# Mutating an antibody Fv against a bacterial four-helix bundle

The starting design is an antibody Fv that lies across the helices of its target, a bacterial four-helix bundle protein, with both chains making contact. Binding has not been measured, and every structure and outcome here is a computed prediction.

Target: MANAKQIEFKKRLYRFVLRLIKFIENLKKTQTSRIISDQLLRSGTGILGTYIEGLSSSSKREYTNYFNYSLKSANESKAWVSILKDTGNGDRKEADWILKELEEYSKIFASSILTLKGKK

Starting design: VH: EVKLVESGGDLVKPGGSLKLSCAASGFTFSDYYMSWVRQTPDKRLEWVATITNTGVSTYYPDSVKGRFTISRDNAKNTLYLQMSSLKSEDTAMYYCARGKPPDYYYFLYWGQGTTVTVSS VL: DIELTQSPSSLTVTAGEKVTMSCKSSQSLLNQILQINDLTWYQQKPGQPPKLLIYWASIRESGVPDRFTGSGSGRDFTLTISSVQAEDLAVYYCQNDYSYPLTFGAGTKLELK

Co-folded model of the target and the binder:
Amino acid sequence: MANAKQIEFKKRLYRFVLRLIKFIENLKKTQTSRIISDQLLRSGTGILGTYIEGLSSSSKREYTNYFNYSLKSANESKAWVSILKDTGNGDRKEADWILKELEEYSKIFASSILTLKGKK
Amino acid sequence: EVKLVESGGDLVKPGGSLKLSCAASGFTFSDYYMSWVRQTPDKRLEWVATITNTGVSTYYPDSVKGRFTISRDNAKNTLYLQMSSLKSEDTAMYYCARGKPPDYYYFLYWGQGTTVTVSS
Amino acid sequence: DIELTQSPSSLTVTAGEKVTMSCKSSQSLLNQILQINDLTWYQQKPGQPPKLLIYWASIRESGVPDRFTGSGSGRDFTLTISSVQAEDLAVYYCQNDYSYPLTFGAGTKLELK
């Protein structure tokens, strides 16, 4: 069984993805927001998807690869949310929260990757 | 130490209005969802409302939807419940509650409660 | 809406006895993606707000004695107290935190003979 902290983080990611989807659904319907939100939906859901796949890994190398994909997805998501925010699309307070949460995920995944590589 | 202190409970007539407050301290209020839960005289617990940490989204059961409005002032660390069109079945002890994780609904912290009585 | 049915409504026991109480949900509380059950147990003593005991059906909150055990999955959940002590006399509530609206069971009152 995964430890309580691992389960807590998985649920945190799950709840984050649900909240991100609501943010996307509340965007003004413009060509720009549709195109950018399509990318954000893919990258944002990808954080959770690749994290869950990584939990099934049977080797340290496999874990590291999946966590690296989750890290990349989090960083990509930050770029898309930043663009939406800077173009005045979406609730600003919600965008700020999403960006803060994504930065936390980037730190968690980067730290986990360093630990798996023996550098931490 | 986390503290939640409710106030504003009173005796009101049916159809009346009342605004409850909850003063929060000991944690970063703007990081957490906040909820109101009430306990009726027969000791049943009922969830009344939840608001996200940014205030962007609010949630209610059908029994109070349209009559109650949850709100928050993150600068004052205060949660509110505006109640209108009060009915005798709204008579209860009203608790301010916070979940263990920021966006979860298993309530670790509860205030002492404030009593609302709706009676002619 | 998810309805929670607690049974029995009250229990009278002798100190030291094992107590088991039930919470049955009208719908499964198992999150298929997370593989956790969103069922919470609270203890409430007279004059106090509810106190969190168990979350995710089986995880004890910090400071809760290990004589309290939550178990079950899907629709059927159990709270067990392995050896009841005087301070355990309370009303016990289960709660759905799977989906809105959040709902509570009616409670099981535990009394000493």
């Amino acid at each position: 069984m995964a430890n309580a902290k691992q389960i807590e983080f998985k649920k945190r990611l799950y709840r984050f993805v649900l909240r991100l989807i609501k943010f996307i659904e509340n965007l003004k319907k413009t060509q720009t927001s549709r195109i950018i939100s399509d990318q954000l939906l893919r990258s944002g859901t990808g954080i959770l998807g690749t994290y869950i796949e990584g939990l099934s890994s049977s080797s340290k190398r496999e874990y590291t690869n999946y966590f690296n994909y989750s890290l990349k997805s989090a960083n990509e998501s930050k770029a898309w949310v930043s663009i939406l925010k800077d173009t005045g699309n979406g609730d600003r307070k919600e965008a700020d929260w999403i960006l803060k949460e994504l930065e936390e995920y980037s730190k968690i995944f980067a730290s986990s990757i360093l630990t798996l590589k023996g550098k931490k | 130490e986390v503290k939640l202190v409710e106030s504003g409970g009173d005796l009101v007539k049916p159809g009346g209005s009342l605004k409850l407050s909850c003063a929060a301290s000991g944690f970063t209020f703007s990081d957490y969802y906040m909820s109101w839960v009430r306990q009726t005289p027969d000791k049943r617990l009922e969830w009344v409302a939840t608001i996200t940490n940014t205030g962007v989204s609010t949630y209610y059961p059908d029994s109070v939807k349209g009559r109650f409005t949850i709100s928050r002032d993150n600068a004052k660390n205060t949660l509110y419940l505006q109640m209108s069109s009060l009915k005798s079945e709204d008579t209860a002890m009203y608790y301010c509650a916070r979940g263990k994780p920021p966006d979860y609904y298993y309530f670790l912290y509860w205030g002492q409660g404030t009593t609302v009585t709706v009676s002619s | 809406d998810i309805e929670l049915t607690q049974s029995p409504s009250s229990l009278t026991v002798t100190a030291g006895e094992k107590v088991t109480m039930s919470c049955k949900s009208s719908q499964s509380l198992l999150n298929q993606i997370l593989q956790i059950n969103d069922l919470t147990w609270y203890q409430q003593k007279p004059g106090q707000p509810p106190k969190l005991l168990i979350y995710w059906a089986s995880i004890r909150e910090s400071g809760v004695p290990d004589r309290f055990t939550g178990s079950g999955s899907g629709r059927d959940f159990t709270l067990t107290i392995s050896s009841v002590q005087a301070e355990d006399l309370a009303v016990y509530y289960c709660q759905n935190d799977y989906s809105y609206p959040l709902t509570f069971g009616a409670g099981t009152k535990l009394e000493l003979k």

Numbering is sequential along each chain and follows no antibody scheme. Binder residues are marked VH or VL, and unmarked residues belong to the target.

At one end of the site, VL I33, L34 and I36 in CDR-L1 form a hydrophobic patch against the target's K10, K11 and Y14. VL D38 makes a salt bridge with K11, and VL W56 rests against I7, E8 and K11. In the middle, CDR-H3 gathers VH D103, Y104 and Y105 around the target's R15. At the other end, in CDR-H2, VH N53 and VH T54 hydrogen-bond to R19. VH T54 also reaches K93 and E94, while VH V56 leans on D91.

## Candidate 1

Two mutations come together: K to Y at VH position 100 and W to K at VL position 56. The CDR-H3 lysine has no lasting target contact, while the CDR-L2 tryptophan covers I7, E8 and K11. The pair is predicted to destabilize the complex severely.

The Fv no longer takes a reliable position. Swapping a broad ring for a positive charge beside K11 is a plausible cause, but neither mutation is tested alone.

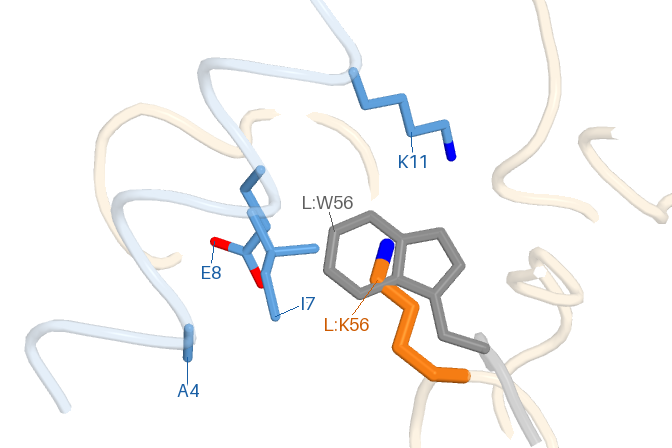
W to K at VL position 56 near A4, I7, E8 and K11, with the old side chain gray, the new one orange and target residues blue. In every panel, a dashed line is a polar contact in that particular model; the text counts only contacts that most of the models share.

## Candidate 2

L to G at VL position 34 changes a residue that nestles against K10, K11 and Y14 and makes a backbone hydrogen bond with K10. There is reason to expect much weaker binding.

No dependable arrangement emerges. Glycine keeps the backbone groups, so I suspect the lost side-chain packing, perhaps compounded by a floppier loop.

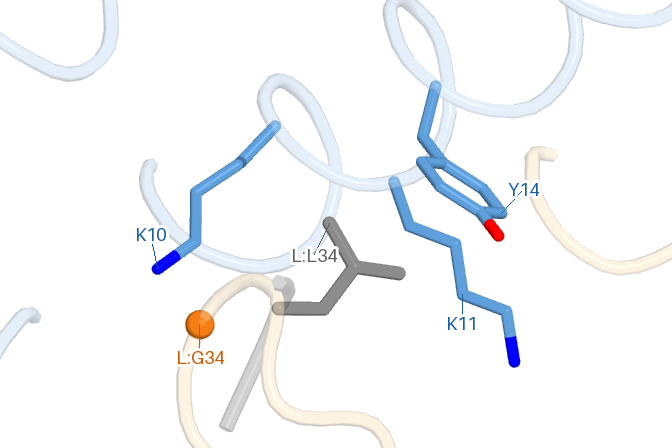
L to G at VL position 34, overlaid on the parent's pose, with K10, K11 and Y14.

## Candidate 3

S to G at VH position 57 alters a CDR-H2 serine that only grazes K22. This variant should bind about as well as the parent sequence, which is retained.

The glycine has no persistent contact, and the serine apparently offers little to lose.

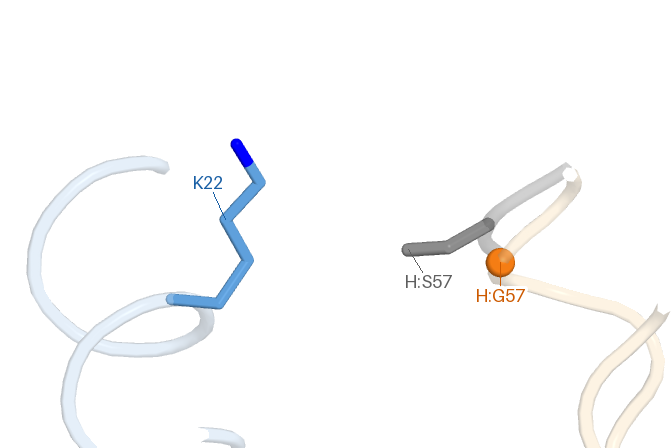
S to G at VH position 57, beside K22.

## Candidate 4

Y to L at VH position 105 replaces a CDR-H3 tyrosine that lies against R15 and hydrogen-bonds to it. Following this mutation, the target is predicted to be bound about as well as before, and the tyrosine stays.

Leucine only brushes R15, which suggests that the ring and its hydrogen bond matter less than they appear to.

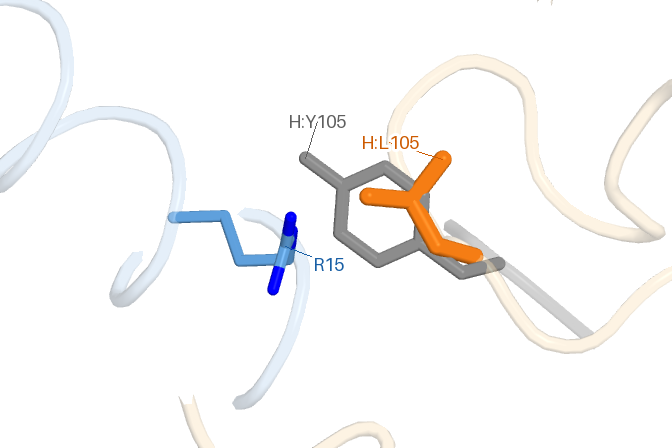
Y to L at VH position 105, beside R15.

## Candidate 5

N to Y at VL position 31 changes a CDR-L1 asparagine in glancing contact with Y14. Predicted target engagement is greatly reduced relative to the parent sequence.

The geometry is too uncertain to assign contacts. A large ring may crowd this corner, or the asparagine may help shape the loop.

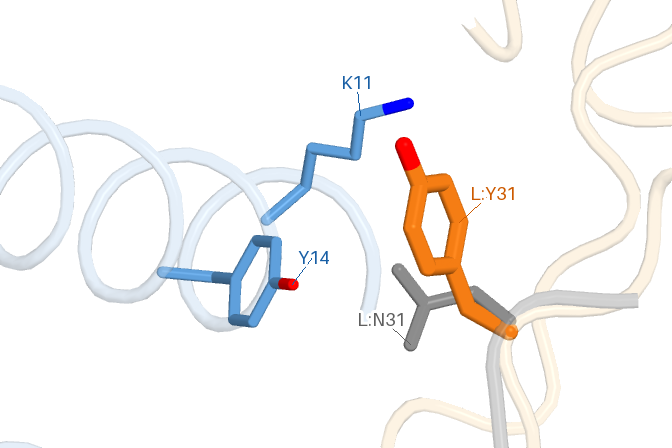
N to Y at VL position 31, with K11 and Y14.

## Candidate 6

L to H at VL position 34 revisits the leucine seated against K10, K11 and Y14. The computed outcome is a far less stable complex.

The Fv cannot be placed with confidence. Histidine supplies bulk yet fares like glycine, so the site probably needs an aliphatic surface that a flat, polar ring cannot provide.

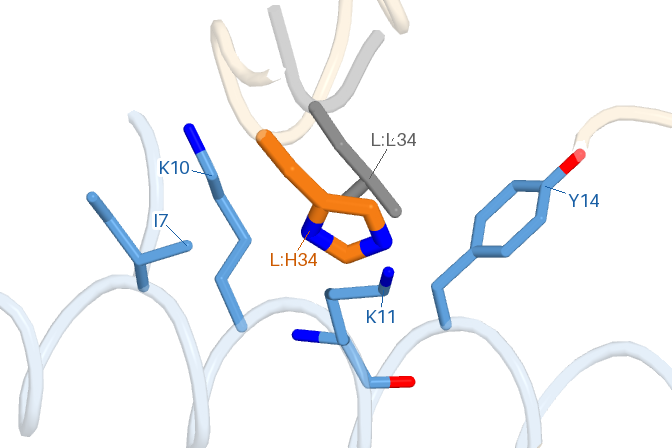
L to H at VL position 34, among I7, K10, K11 and Y14.

## Candidate 7

I to N at VL position 33 replaces an isoleucine resting on Y14. We can expect this to make binding much weaker.

There is no trustworthy pose to inspect. Asparagine is roughly similar in size, but burying its amide against the tyrosine ring would probably cost hydration and return little packing.

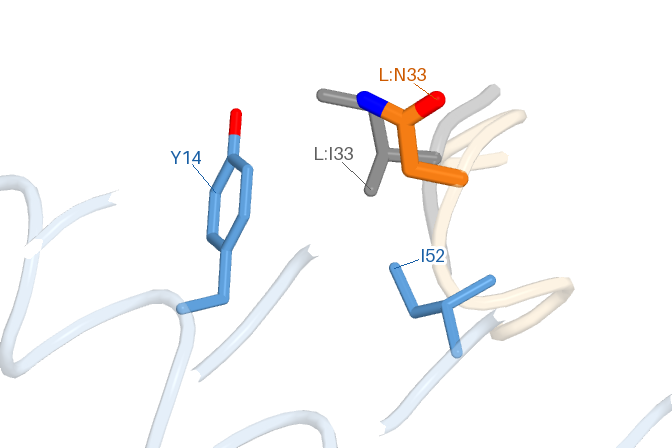
I to N at VL position 33, with Y14 and I52.

## Candidate 8

D to Y at VL position 38 exchanges the aspartate that forms a salt bridge with K11. The variant is predicted to bind far less tightly than the parent sequence.

Its placement is unresolved. Tyrosine both removes the countercharge for K11 and adds bulk, and either could be responsible.

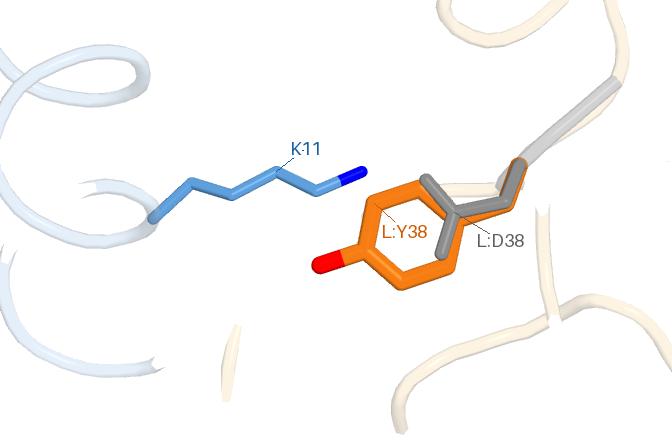
D to Y at VL position 38, overlaid on the parent's pose, beside K11.

## Candidate 9

S to G at VH position 57 returns, now with Y to F at VL framework position 55. The old residues lightly touch K22 and E8, respectively. After both mutations, modelled binding is about the same, and neither is kept.

Neither new residue holds a steady contact, so the two hydroxyl groups seem dispensable.

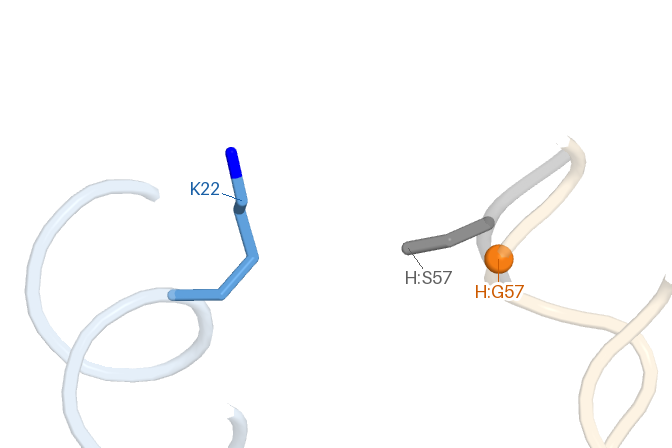
S to G at VH position 57 in the double mutant, with K22.

## Candidate 10

N to S at VH position 53 accompanies Y to F at VL position 55. The asparagine hydrogen-bonds to R19, and the tyrosine skims E8. Predicted engagement is reduced, so the starting design remains the parent sequence.

No convincing pose results. Because the phenylalanine is tolerated in candidate 9, I suspect that serine is too short to engage R19, although it is not tested alone.

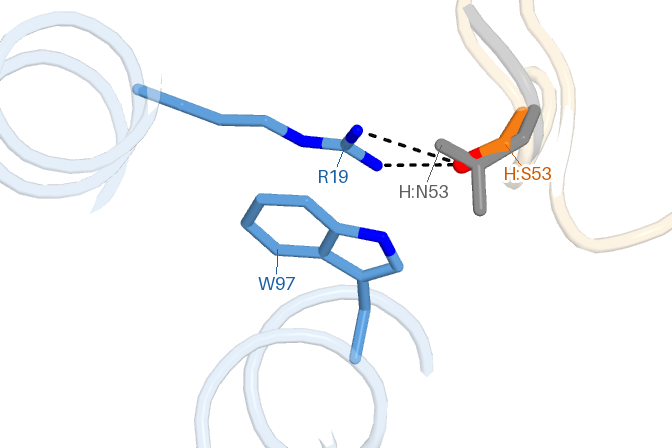
N to S at VH position 53, with R19 and W97.

## Candidate 11

S to W at VH position 57 again changes the serine at the fringe of K22. The mutation is predicted to stabilize the complex, and this candidate becomes the parent sequence.

The tryptophan lies against K22 and N26 and hydrogen-bonds to E94. Nearby, VH T52 now meets R19, and VH Y59 meets K22. The indole seems to span a gap that serine and glycine leave open, bringing both a broad face and a hydrogen-bond donor.

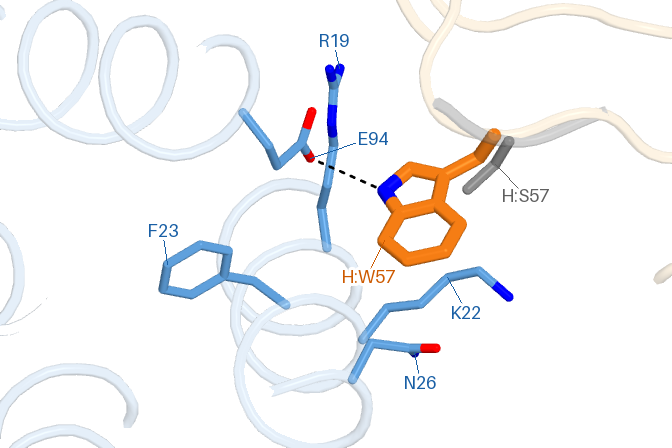
S to W at VH position 57, among R19, K22, F23, N26 and E94.

## Candidate 12

W to L at VH position 57 is paired with I to L at VL position 33. The tryptophan contacts K22, N26 and E94, and the isoleucine contacts Y14. With these mutations, the target is expected to be bound less well than by the parent sequence.

VH L57 keeps only K22, and VH Y59 loses its packing there. VL L33 retains Y14 and adds L48. The lost contacts point toward the missing indole, but the two effects are not separated.

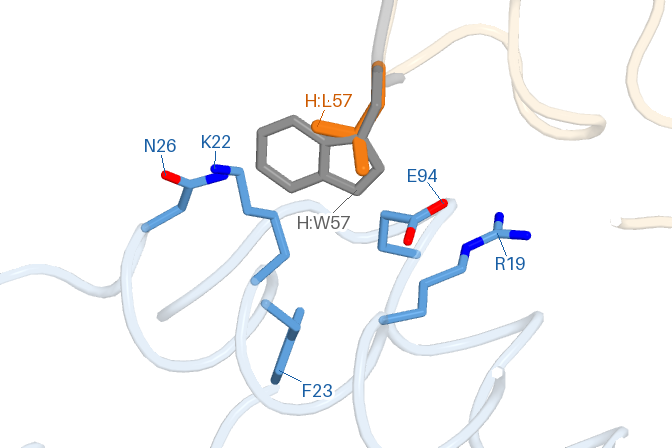
W to L at VH position 57, among R19, K22, F23, N26 and E94.

## Candidate 13

N to D at VH position 53 comes with L to I at VL position 34. The asparagine hydrogen-bonds to R19, and the leucine sits against K10, K11 and Y14. Predicted engagement improves, and both mutations enter the parent sequence.

VH D53 forms a salt bridge with R19 and a hydrogen bond with W97, though it lies near the like charge of E94. VL I34 keeps the same packing partners and restores the backbone hydrogen bond with K10 seen at the start. VH P102 settles against K11 and R12, and VH D103 against K11, while VH T52 loses its packing with R19 and VH T54 with W97. Charge pairing and a differently branched aliphatic side chain could each help, so the gain belongs to the pair.

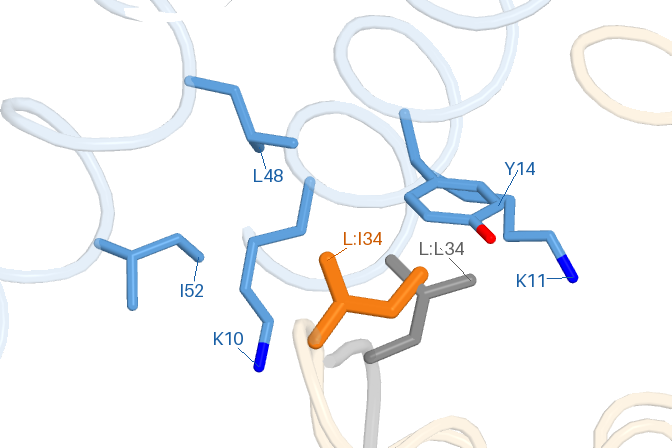
L to I at VL position 34, with K10, K11, Y14, L48 and I52.

## Candidate 14

D to N at VH position 103 alters an aspartate that lies along K11 and forms a salt bridge with it. The modelled complex is destabilized.

The asparagine instead makes a backbone hydrogen bond with R15, and VH P102 loses K11 and R12. VH Y104 gains contacts with K11 and the R12 backbone, and VH D31 pairs with the target's K100. These apparently fail to make up for the lost charge and packing.

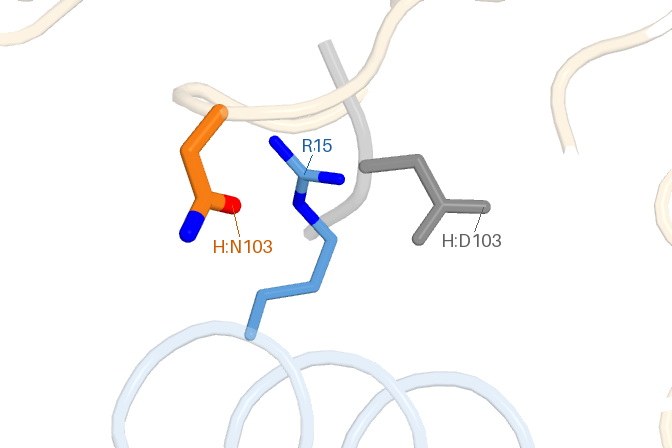
D to N at VH position 103, with the parent overlaid on the new pose, beside R15.

## Candidate 15

I to T at VL position 36 changes a residue touching I7 and K11. There is reason to expect neither stronger nor weaker binding, and the isoleucine stays.

Threonine keeps K11 but gives up I7, and VL N31 loses its packing against Y14. Its similar branched shape may preserve enough of the fit.

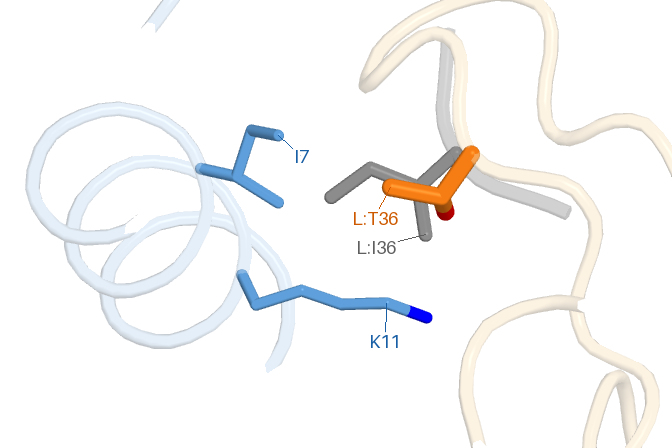
I to T at VL position 36, with I7 and K11.

## Candidate 16

Y to W at VH position 33 replaces a CDR-H1 tyrosine that hydrogen-bonds to R19. The variant is predicted to bind more tightly and becomes the parent sequence.

The tryptophan makes only marginal contact with R19, so the contacts do not explain the gain.

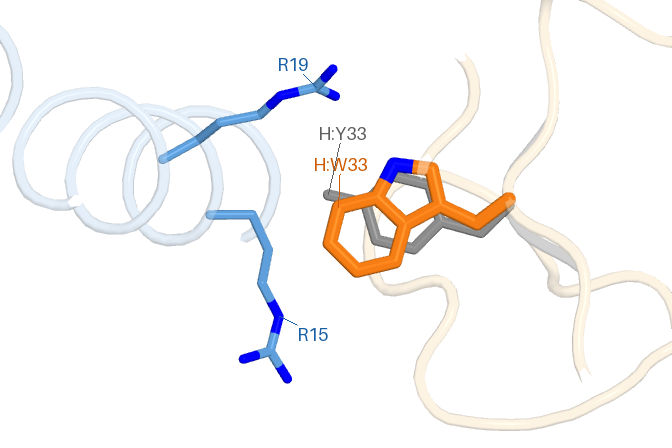
Y to W at VH position 33, with R15 and R19.

## Candidate 17

Y to R at VH position 59 changes a CDR-H2 tyrosine that now just grazes K22. Following this mutation, predicted binding is worse than for the parent sequence.

The arginine puts a positive charge close to K22. Repulsion probably outweighs a new hydrogen bond between VL N31 and Y14.

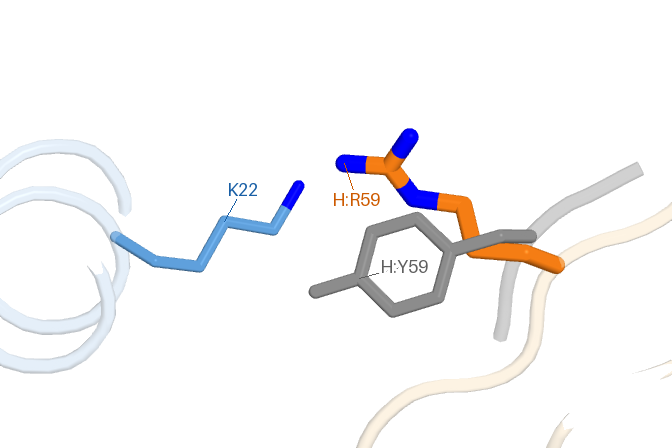
Y to R at VH position 59, beside K22.

## The final design and what the target favors

Candidate 16 is the best overall, with predicted binding far better than the starting design's and a confidently modelled interface. In VH it carries Y to W at position 33, N to D at position 53 and S to W at position 57. In VL it carries L to I at position 34.

Final design: VH: EVKLVESGGDLVKPGGSLKLSCAASGFTFSDYWMSWVRQTPDKRLEWVATITDTGVWTYYPDSVKGRFTISRDNAKNTLYLQMSSLKSEDTAMYYCARGKPPDYYYFLYWGQGTTVTVSS VL: DIELTQSPSSLTVTAGEKVTMSCKSSQSLLNQIIQINDLTWYQQKPGQPPKLLIYWASIRESGVPDRFTGSGSGRDFTLTISSVQAEDLAVYYCQNDYSYPLTFGAGTKLELK

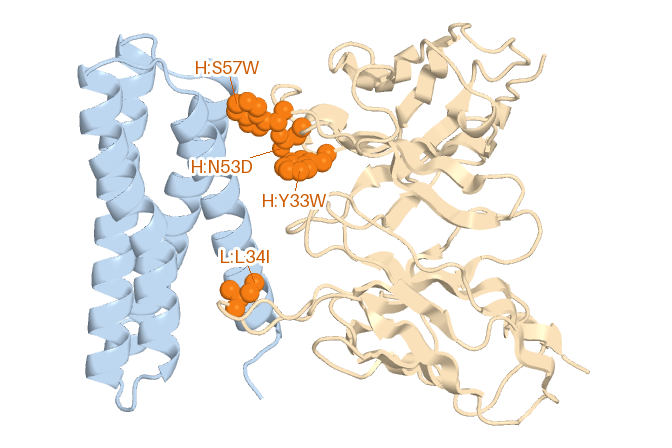
The final complex, with the target pale blue, the binder pale orange and side chains that differ from the start as orange spheres.

The predictions favor aliphatic side chains against Y14 and the hydrocarbon stems of K10 and K11, supplied by isoleucines at VL 33 and VL 34. They also favor acidic partners for K11 at VL 38 and VH 103, the latter reaching R15 as well in the final design. VL W56 seems worth keeping over I7, E8 and K11.

At the other end, tryptophan is favored at VH 57, where it reaches K22, N26 and E94, and at VH 33, for reasons that remain unclear. Aspartate at VH 53 appears to suit R19, though its benefit is seen only together with VL I34.

The predictions argue against glycine or polar residues at VL 34, asparagine at VL 33, tyrosine at VL 31 or VL 38, neutralizing VH 103, and a positive charge at VH 59 beside K22. There is more latitude at VH 105, VL 36 and VL 55, where the substitutions tried leave predicted binding about the same.